# Mutational analysis of a minibinder against deoxynucleotide monophosphate kinase

The target was a bacterial deoxynucleotide monophosphate kinase, or possibly one domain of it, and the binder was a 66-residue minibinder.

Target sequence: MSNIIAFTGKARSGKDTSCSIVKNILEDEYGYNVAVMAYADNLKLSASKIFDLTWNDLYGETKETPQVFDLSYHELMFKVAEAMEFTFRGERYHNDFKLMSELTGRLIMELKKVAKPTLLTRLGFSKKYKFSSRQIQQIWGTEVIRKVMGDKFWAKDLEKRMANFFEVCSLKN

Starting binder: ESLYPDDEELFELFIEFLIYLARKRARAQGRELNPREALRSTSREELEDFQRAYESAREFVRRLRQ

Modelled complex:
């Protein structure tokens, strides 16, 4: 029988620190095989593949720093397809032209609402805009994925990841 | 607006997407296809499914353009 301990709280509430402490105690003092999973893990992974975000962009000090990104529909659609294939390997979402077009179109639409065009874009010479990794993650997770694929998408994804972990642990016996 | 493709641009993107998918399937089998070979490898049944997906995407993109 597998056990789950859940931590909840607002961003920067110390829940990650608490989770690390509990994991270390369970592993070091009690010898359990412990996995740590967050709702946002696959959200961050897929967003990072679309926009080539670094670890610092996702988890560190550059998360809030605006960066320049190209909002070309053509390039983004293939980036979205690759990100969906990489992140959700068994689901084959990347095969669906309609789905990839909807995700890409909504992603551009929502990012443009918060983005600042570069000077060349204001003059009509490029499609480059400034926004931060935090803006990307918030928009991708809520305004794009939940709107197109369903409000419960990330919760179901976490459930699938937990089930896979328990199955793998069972097989290693 | 200019961020979203018109019908012709979207159709060209759709063709590139079919080639992309066919090439991924071939690479999983250890083969590399050129674009013409990739298009020929798509079955009639697959093309019918993709046609429906393209038409749905076109209507969606048209609404984004206005």
């Amino acid at each position: 029988m597998s056990n789950i301990i859940a931590f909840t709280g607002k961003a920067r509430s110390g829940k990650d620190t608490s989770c690390s402490i509990v994991k270390n105690i369970l592993e070091d003092e009690y010898g359990y095989n412990v996995a740590v999973m967050a709702y946002a893990d696959n959200l961050k992974l897929s967003a990072s593949k679309i926009f080539d975000l670094t670890w610092n962009d996702l988890y560190g000090e550059t998360k809030e720093t605006p960066q320049v990104f190209d909002l070309s529909y053509h390039e983004l659609m293939f980036k979205v397809a690759e990100a969906m294939e990489f992140t959700f390997r068994g689901e084959r979402y990347h095969n669906d032209f309609k789905l990839m077009s909807e995700l890409t179109g909504r992603l551009i639409m929502e990012l443009k609402k918060v983005a600042k065009p570069t000077l060349l874009t204001r003059l009509g010479f490029s499609k480059k805009y400034k926004f931060s990794s935090r803006q990307i993650q918030q928009i991708w997770g809520t305004e794009v994925i939940r709107k197109v694929m369903g409000d419960k998408f990330w919760a179901k994804d976490l459930e699938k990841r937990m089930a896979n972990f328990f199955e793998v642990c069972s097989l290693k016996n | 607006e200019s961020l979203y493709p018109d019908d012709e641009e979207l159709f060209e993107l759709f063709i590139e997407f079919l080639i992309y998918l066919a090439r991924k399937r071939a690479r999983a089998q250890g083969r590399e296809l050129n674009p013409r070979e990739a298009l020929r490898s798509t079955s009639r049944e697959e093309l019918e499914d993709f046609q429906r997906a393209y038409e749905s995407a076109r209507e969606f993109v048209r609404r984004l353009r206005q």

The site was largely helical, combining aromatic and aliphatic target residues (Y73, M77, F78, F97, I108) with charged ones (E82, E85, K98). Throughout, residues numbered above 66 belong to the target and the rest to the binder. All structures and binding outcomes were computed rather than measured. Each candidate was made from, and compared with, the best design so far, termed the baseline.

## F14L and S56E

Binder F14, in helix 1, lay against target F97, and S56, in helix 3, against K98. With F14L and S56E, the predicted grip on the target neither tightened nor loosened appreciably, and the baseline stayed. L14 still reached F97, while E56 added a salt bridge to K98, perhaps too exposed to water to contribute much.

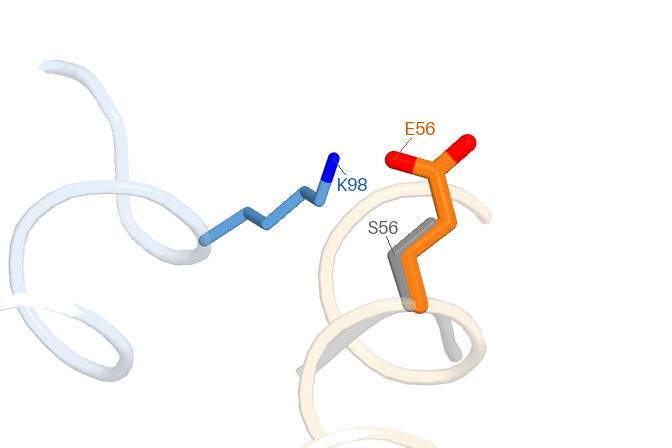
S56E beside target K98, with the old side chain gray, the new one orange and target residues blue. Only one of the repeated predictions is pictured each time, with dashes for its possible hydrogen bonds; the text follows the consensus of the predictions, so the two can differ.

## L3F and Y4H

In the binder's N-terminal loop, L3 nestled among target L71, I108, K112, K127 and Y129, and Y4 touched Y73 and I108. Together, L3F and Y4H pushed predicted binding sharply downward. F3 lost K127, while H4 gave up I108 and hydrogen-bonded to the G105 backbone, apparently a poor exchange for the original packing.

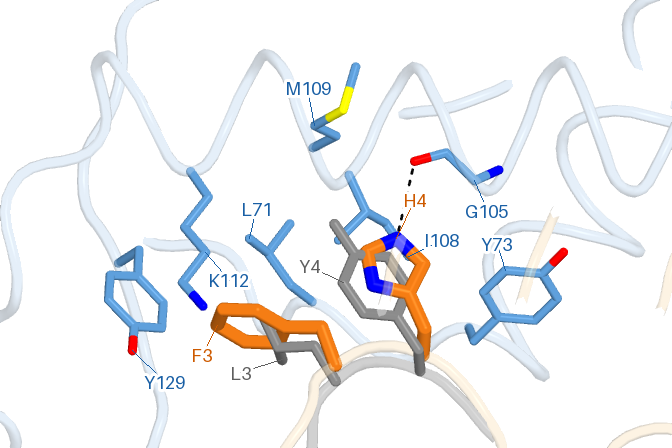
L3F and Y4H near target L71, Y73, G105 and I108.

## E16K

Binder E16 hydrogen-bonded to target H74. Once E16K was introduced, the modelled interaction weakened. The lysine only grazed F78, suggesting that the carboxylate had supplied a useful acceptor for the histidine.

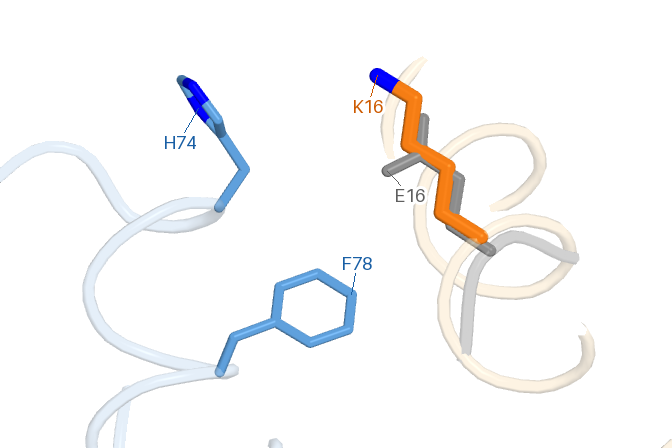
E16K with target H74 and F78.

## P5V and F14P

Binder P5 rested on target Y73, and F14 on F97. The predicted grip of the P5V/F14P candidate loosened greatly, and it could not be placed reliably. Proline lacks a backbone amide hydrogen and may have disrupted helix 1, although P5V could also have contributed.

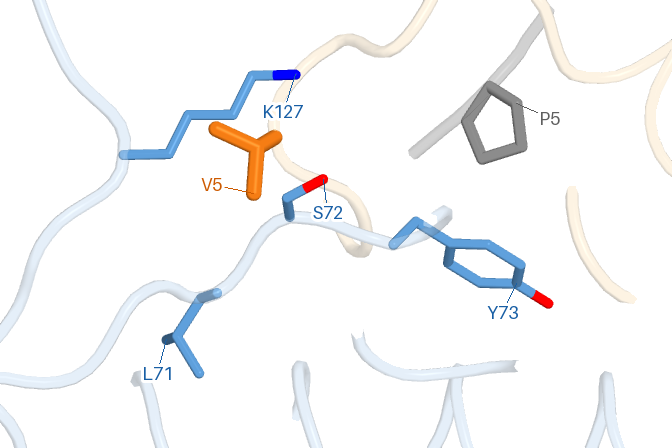
P5V laid onto the baseline pose, near target L71, S72, Y73 and K127.

## F17Y and D49R

Binder F17 contacted target M77, N95, D96, F97 and M100, whereas D49 had no consistent partner. F17Y with D49R pushed predicted binding upward, and both entered the baseline. Y17 lay among M77, F78, A81, H94 and F97 and hydrogen-bonded to the H94 backbone, while R49 remained unengaged. Adding a polar anchor to an aromatic ring plausibly helped, but the mutations were not tested separately.

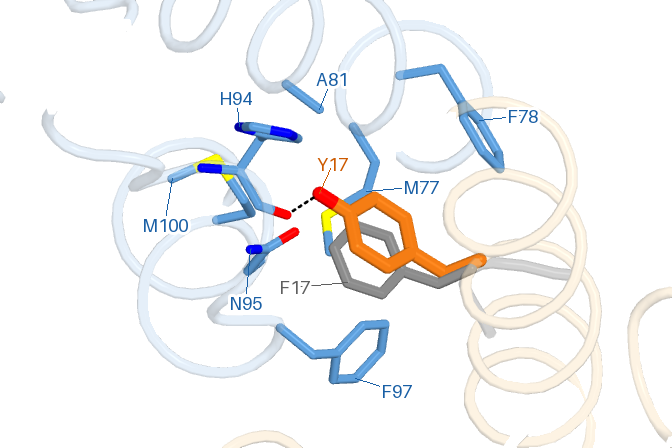
F17Y among target M77, F78, A81, H94 and F97.

## L13I and L21Q

Binder L13 touched target Y73, H74, M77 and F78, and L21 touched H94 and N95. Once L13I and L21Q were introduced, the computed interaction weakened substantially. I13 lost M77 and F78, while Q21 bonded to the H94 backbone. Isoleucine branches closer to the backbone than leucine and may have fitted poorly, though either mutation could have been responsible.

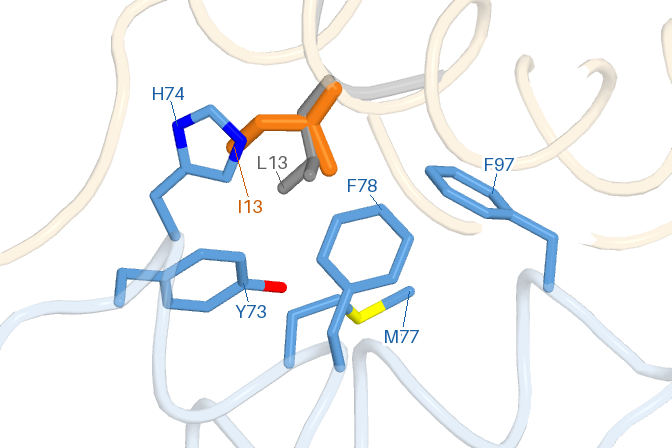
L13I with target Y73, H74, M77 and F78.

## L21Q and A57Q

L21Q, beside target H94 and N95, was next paired with A57Q, at a binder alanine touching F97. The predicted grip loosened markedly. Q21 hydrogen-bonded to N95 and the H94 backbone, and Q57 left F97 to bond with S101. These bonds may not have repaid the cost of stripping water from the amides. L21Q fell under suspicion as the mutation shared with the previous candidate, but was never isolated.

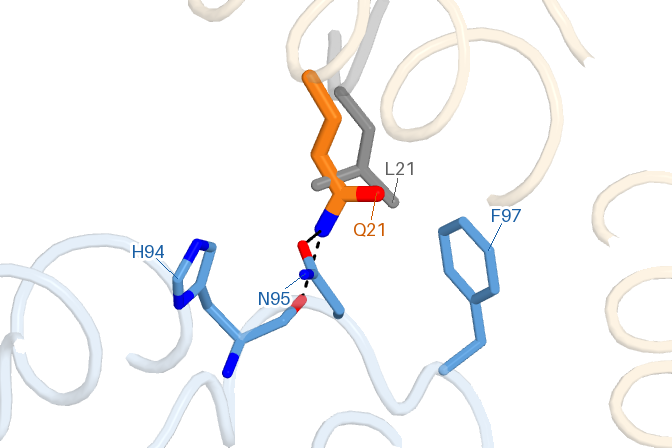
L21Q with target H94, N95 and F97.

## K24Q and A53R

Binder K24 formed salt bridges with target E82 and E85, while A53 skimmed F97 and K98. K24Q with A53R pushed expected binding downward. Q24 kept only a hydrogen bond to E85, and R53 paired with D96 but sat near the positive K98. Lost attraction, new repulsion or both could explain the decline.

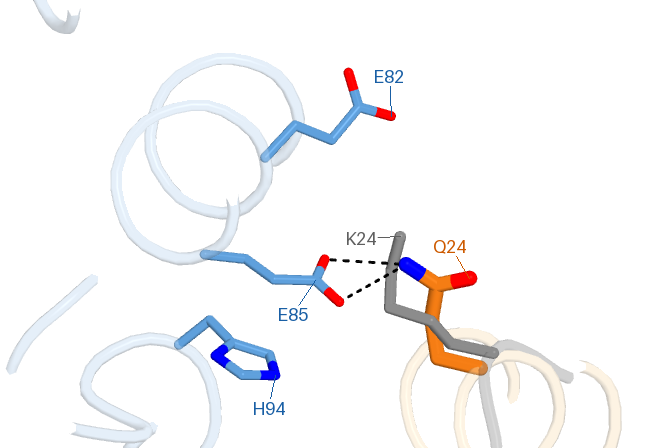
K24Q with target E82, E85 and H94.

## Y20W and F60Y

Binder Y20 touched target F78 and hydrogen-bonded to E82, and F60 leaned on E102. Once Y20W and F60Y were introduced, the predicted interaction strengthened, and both were carried forward. W20 gave up the hydrogen bond but spanned F78, A81, E82 and H94, while Y60 bonded to the backbone of E102 and R106. Binder Y17 also gained backbone bonds to N95 and D96. Broader ring coverage and added polar anchoring may both have contributed.

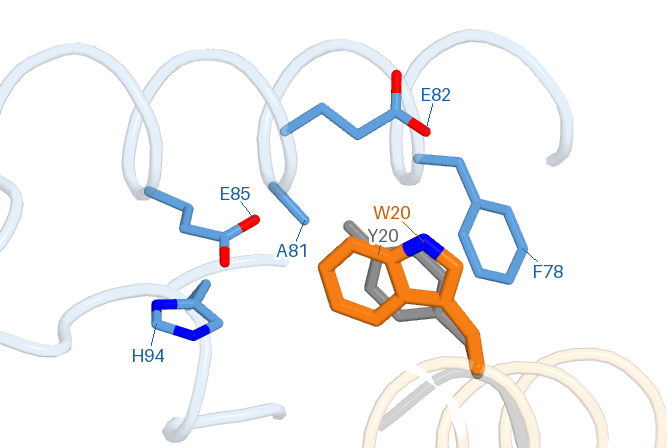
Y20W against target F78, A81, E82 and H94.

## L13G

Binder L13 still sat among target Y73, H74, M77 and F78. The modelled grip of the L13G candidate loosened severely. Glycine scarcely reached this patch, so the mutation probably left a cavity and may also have destabilized the helix.

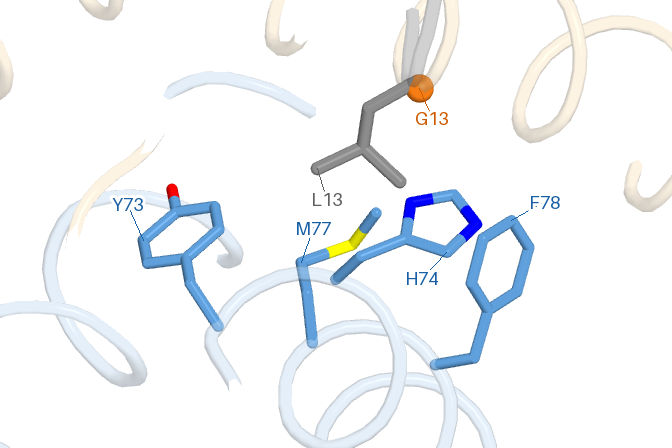
L13G with target Y73, H74, M77 and F78.

## Y17S and W20H

Binder Y17 contacted target M77, F78, F97 and the H94–D96 backbone, while W20 covered F78, A81, E82 and H94. Y17S with W20H drove predicted binding steeply downward. No dependable binding geometry emerged, but the smaller, more polar side chains presumably could not replace the large rings.

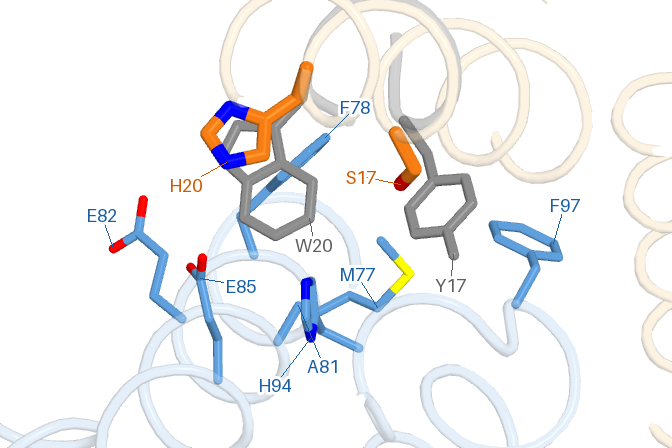
Y17S and W20H laid onto the baseline pose, near target M77, F78, H94 and F97.

## L3Q and Y4E

Binder L3 retained its starting contacts, while Y4 now touched target Y73, G105 and I108 and bonded to the M109 backbone. Once L3Q and Y4E were introduced, the computed interaction weakened greatly. Q3 lost L71 and Y129, E4 found no stable partner, and binder Y60 lost its backbone bonds. The loop appeared to depend on nonpolar packing.

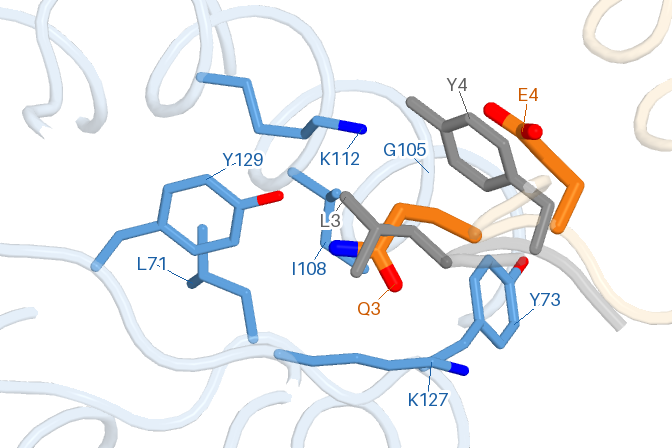
L3Q and Y4E near target L71, Y73, I108 and Y129.

## S56A

Binder S56 lay against target K98. With S56A, the predicted grip was essentially unchanged, and serine was retained. Alanine made the same contact, suggesting that the hydroxyl mattered little.

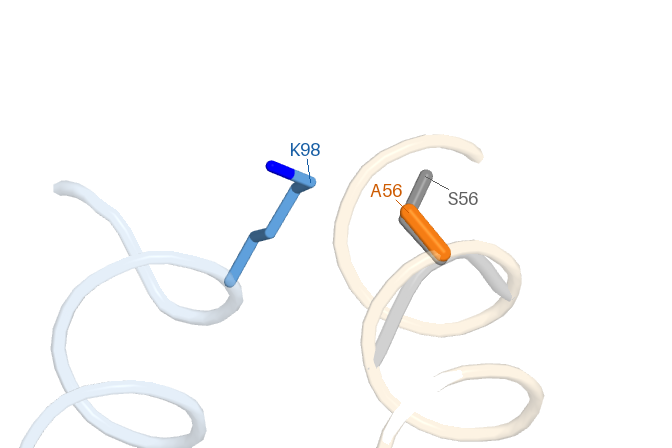
S56A beside target K98.

## L13H and Y54A

Binder L13 occupied the patch around target M77 and F78, and Y54 touched F97. L13H with Y54A pushed modelled binding far downward, leaving the binder's placement uncertain. A polar ring in a largely hydrophobic patch, reduced cover for F97, or both may have been responsible.

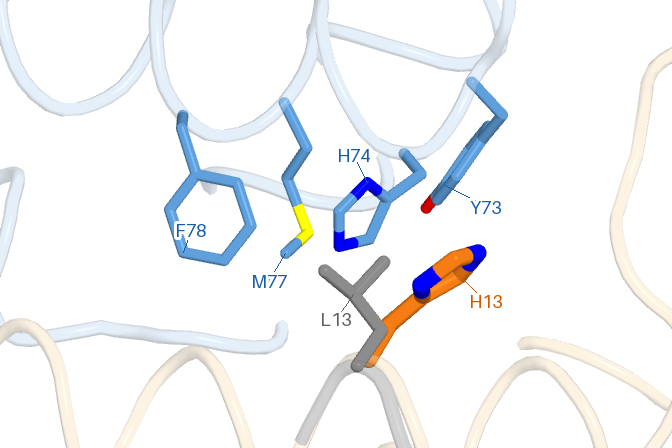
L13H with target Y73, H74, M77 and F78.

## F50H

Binder F50, in helix 3, only brushed target N95. Once F50H was introduced, the predicted interaction strengthened, and this candidate became the baseline. H50 made the same marginal contact, so the contacts did not explain the gain.

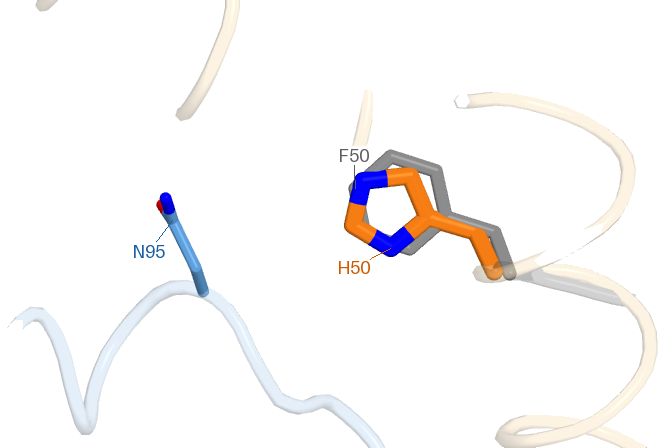
F50H beside target N95.

## Y4D and L10Y

Binder Y4 engaged target Y73, G105, I108 and M109, and L10 touched F97. The expected grip of the Y4D/L10Y candidate loosened drastically, with no trustworthy arrangement of the complex. Aspartate probably forfeited the ring's packing, and the bulkier Y10 may have crowded F97.

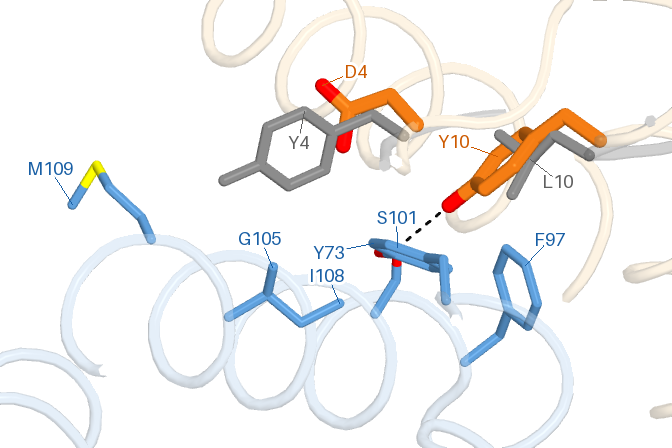
Y4D and L10Y near target Y73, F97, I108 and M109.

## F17Y, Y20W, D49R, F50H and F60Y combined

The best design carried these five mutations and was predicted to bind far better than the starting binder, with a confidently modelled interface.

Final binder: ESLYPDDEELFELFIEYLIWLARKRARAQGRELNPREALRSTSREELERHQRAYESAREYVRRLRQ

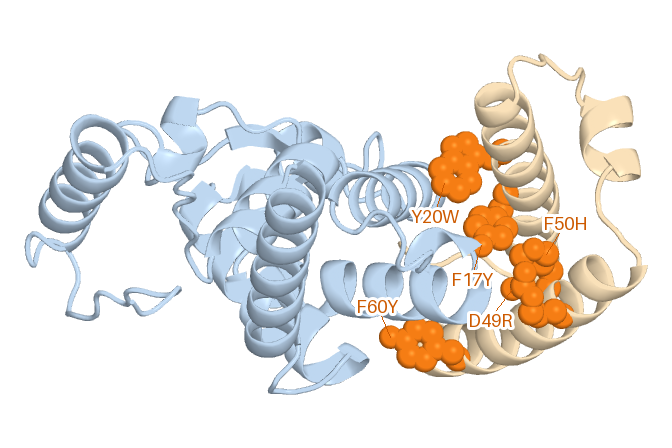
The final complex, with the target pale blue, the binder pale orange and side chains differing from the start as orange spheres.

The predictions favored a largely hydrophobic face on binder helix 1: leucine at 13 against target M77 and F78, tyrosine at 17 joining ring packing to bonds with the H94–F97 backbone, and tryptophan at 20 across F78 and A81. Around this core, they favored glutamate at 16 for H74 and, less certainly, lysine at 24 for E85 and leucine at 21 beside N95. Binder L3 and Y4 anchored the loop around target I108, while Y60 tied helix 3 to the target backbone. Position 56 was tolerant, and histidine was preferred to phenylalanine at 50 for no evident reason.

The predictions disfavored removing the side chain at 13 or reversing the charge at 16. Paired mutations also argued against proline in helix 1, smaller residues at 17 and 20, and polar replacements at 3, 4 and 21. New hydrogen bonds accompanied predicted gains when aromatic packing was preserved, but were not sufficient on their own.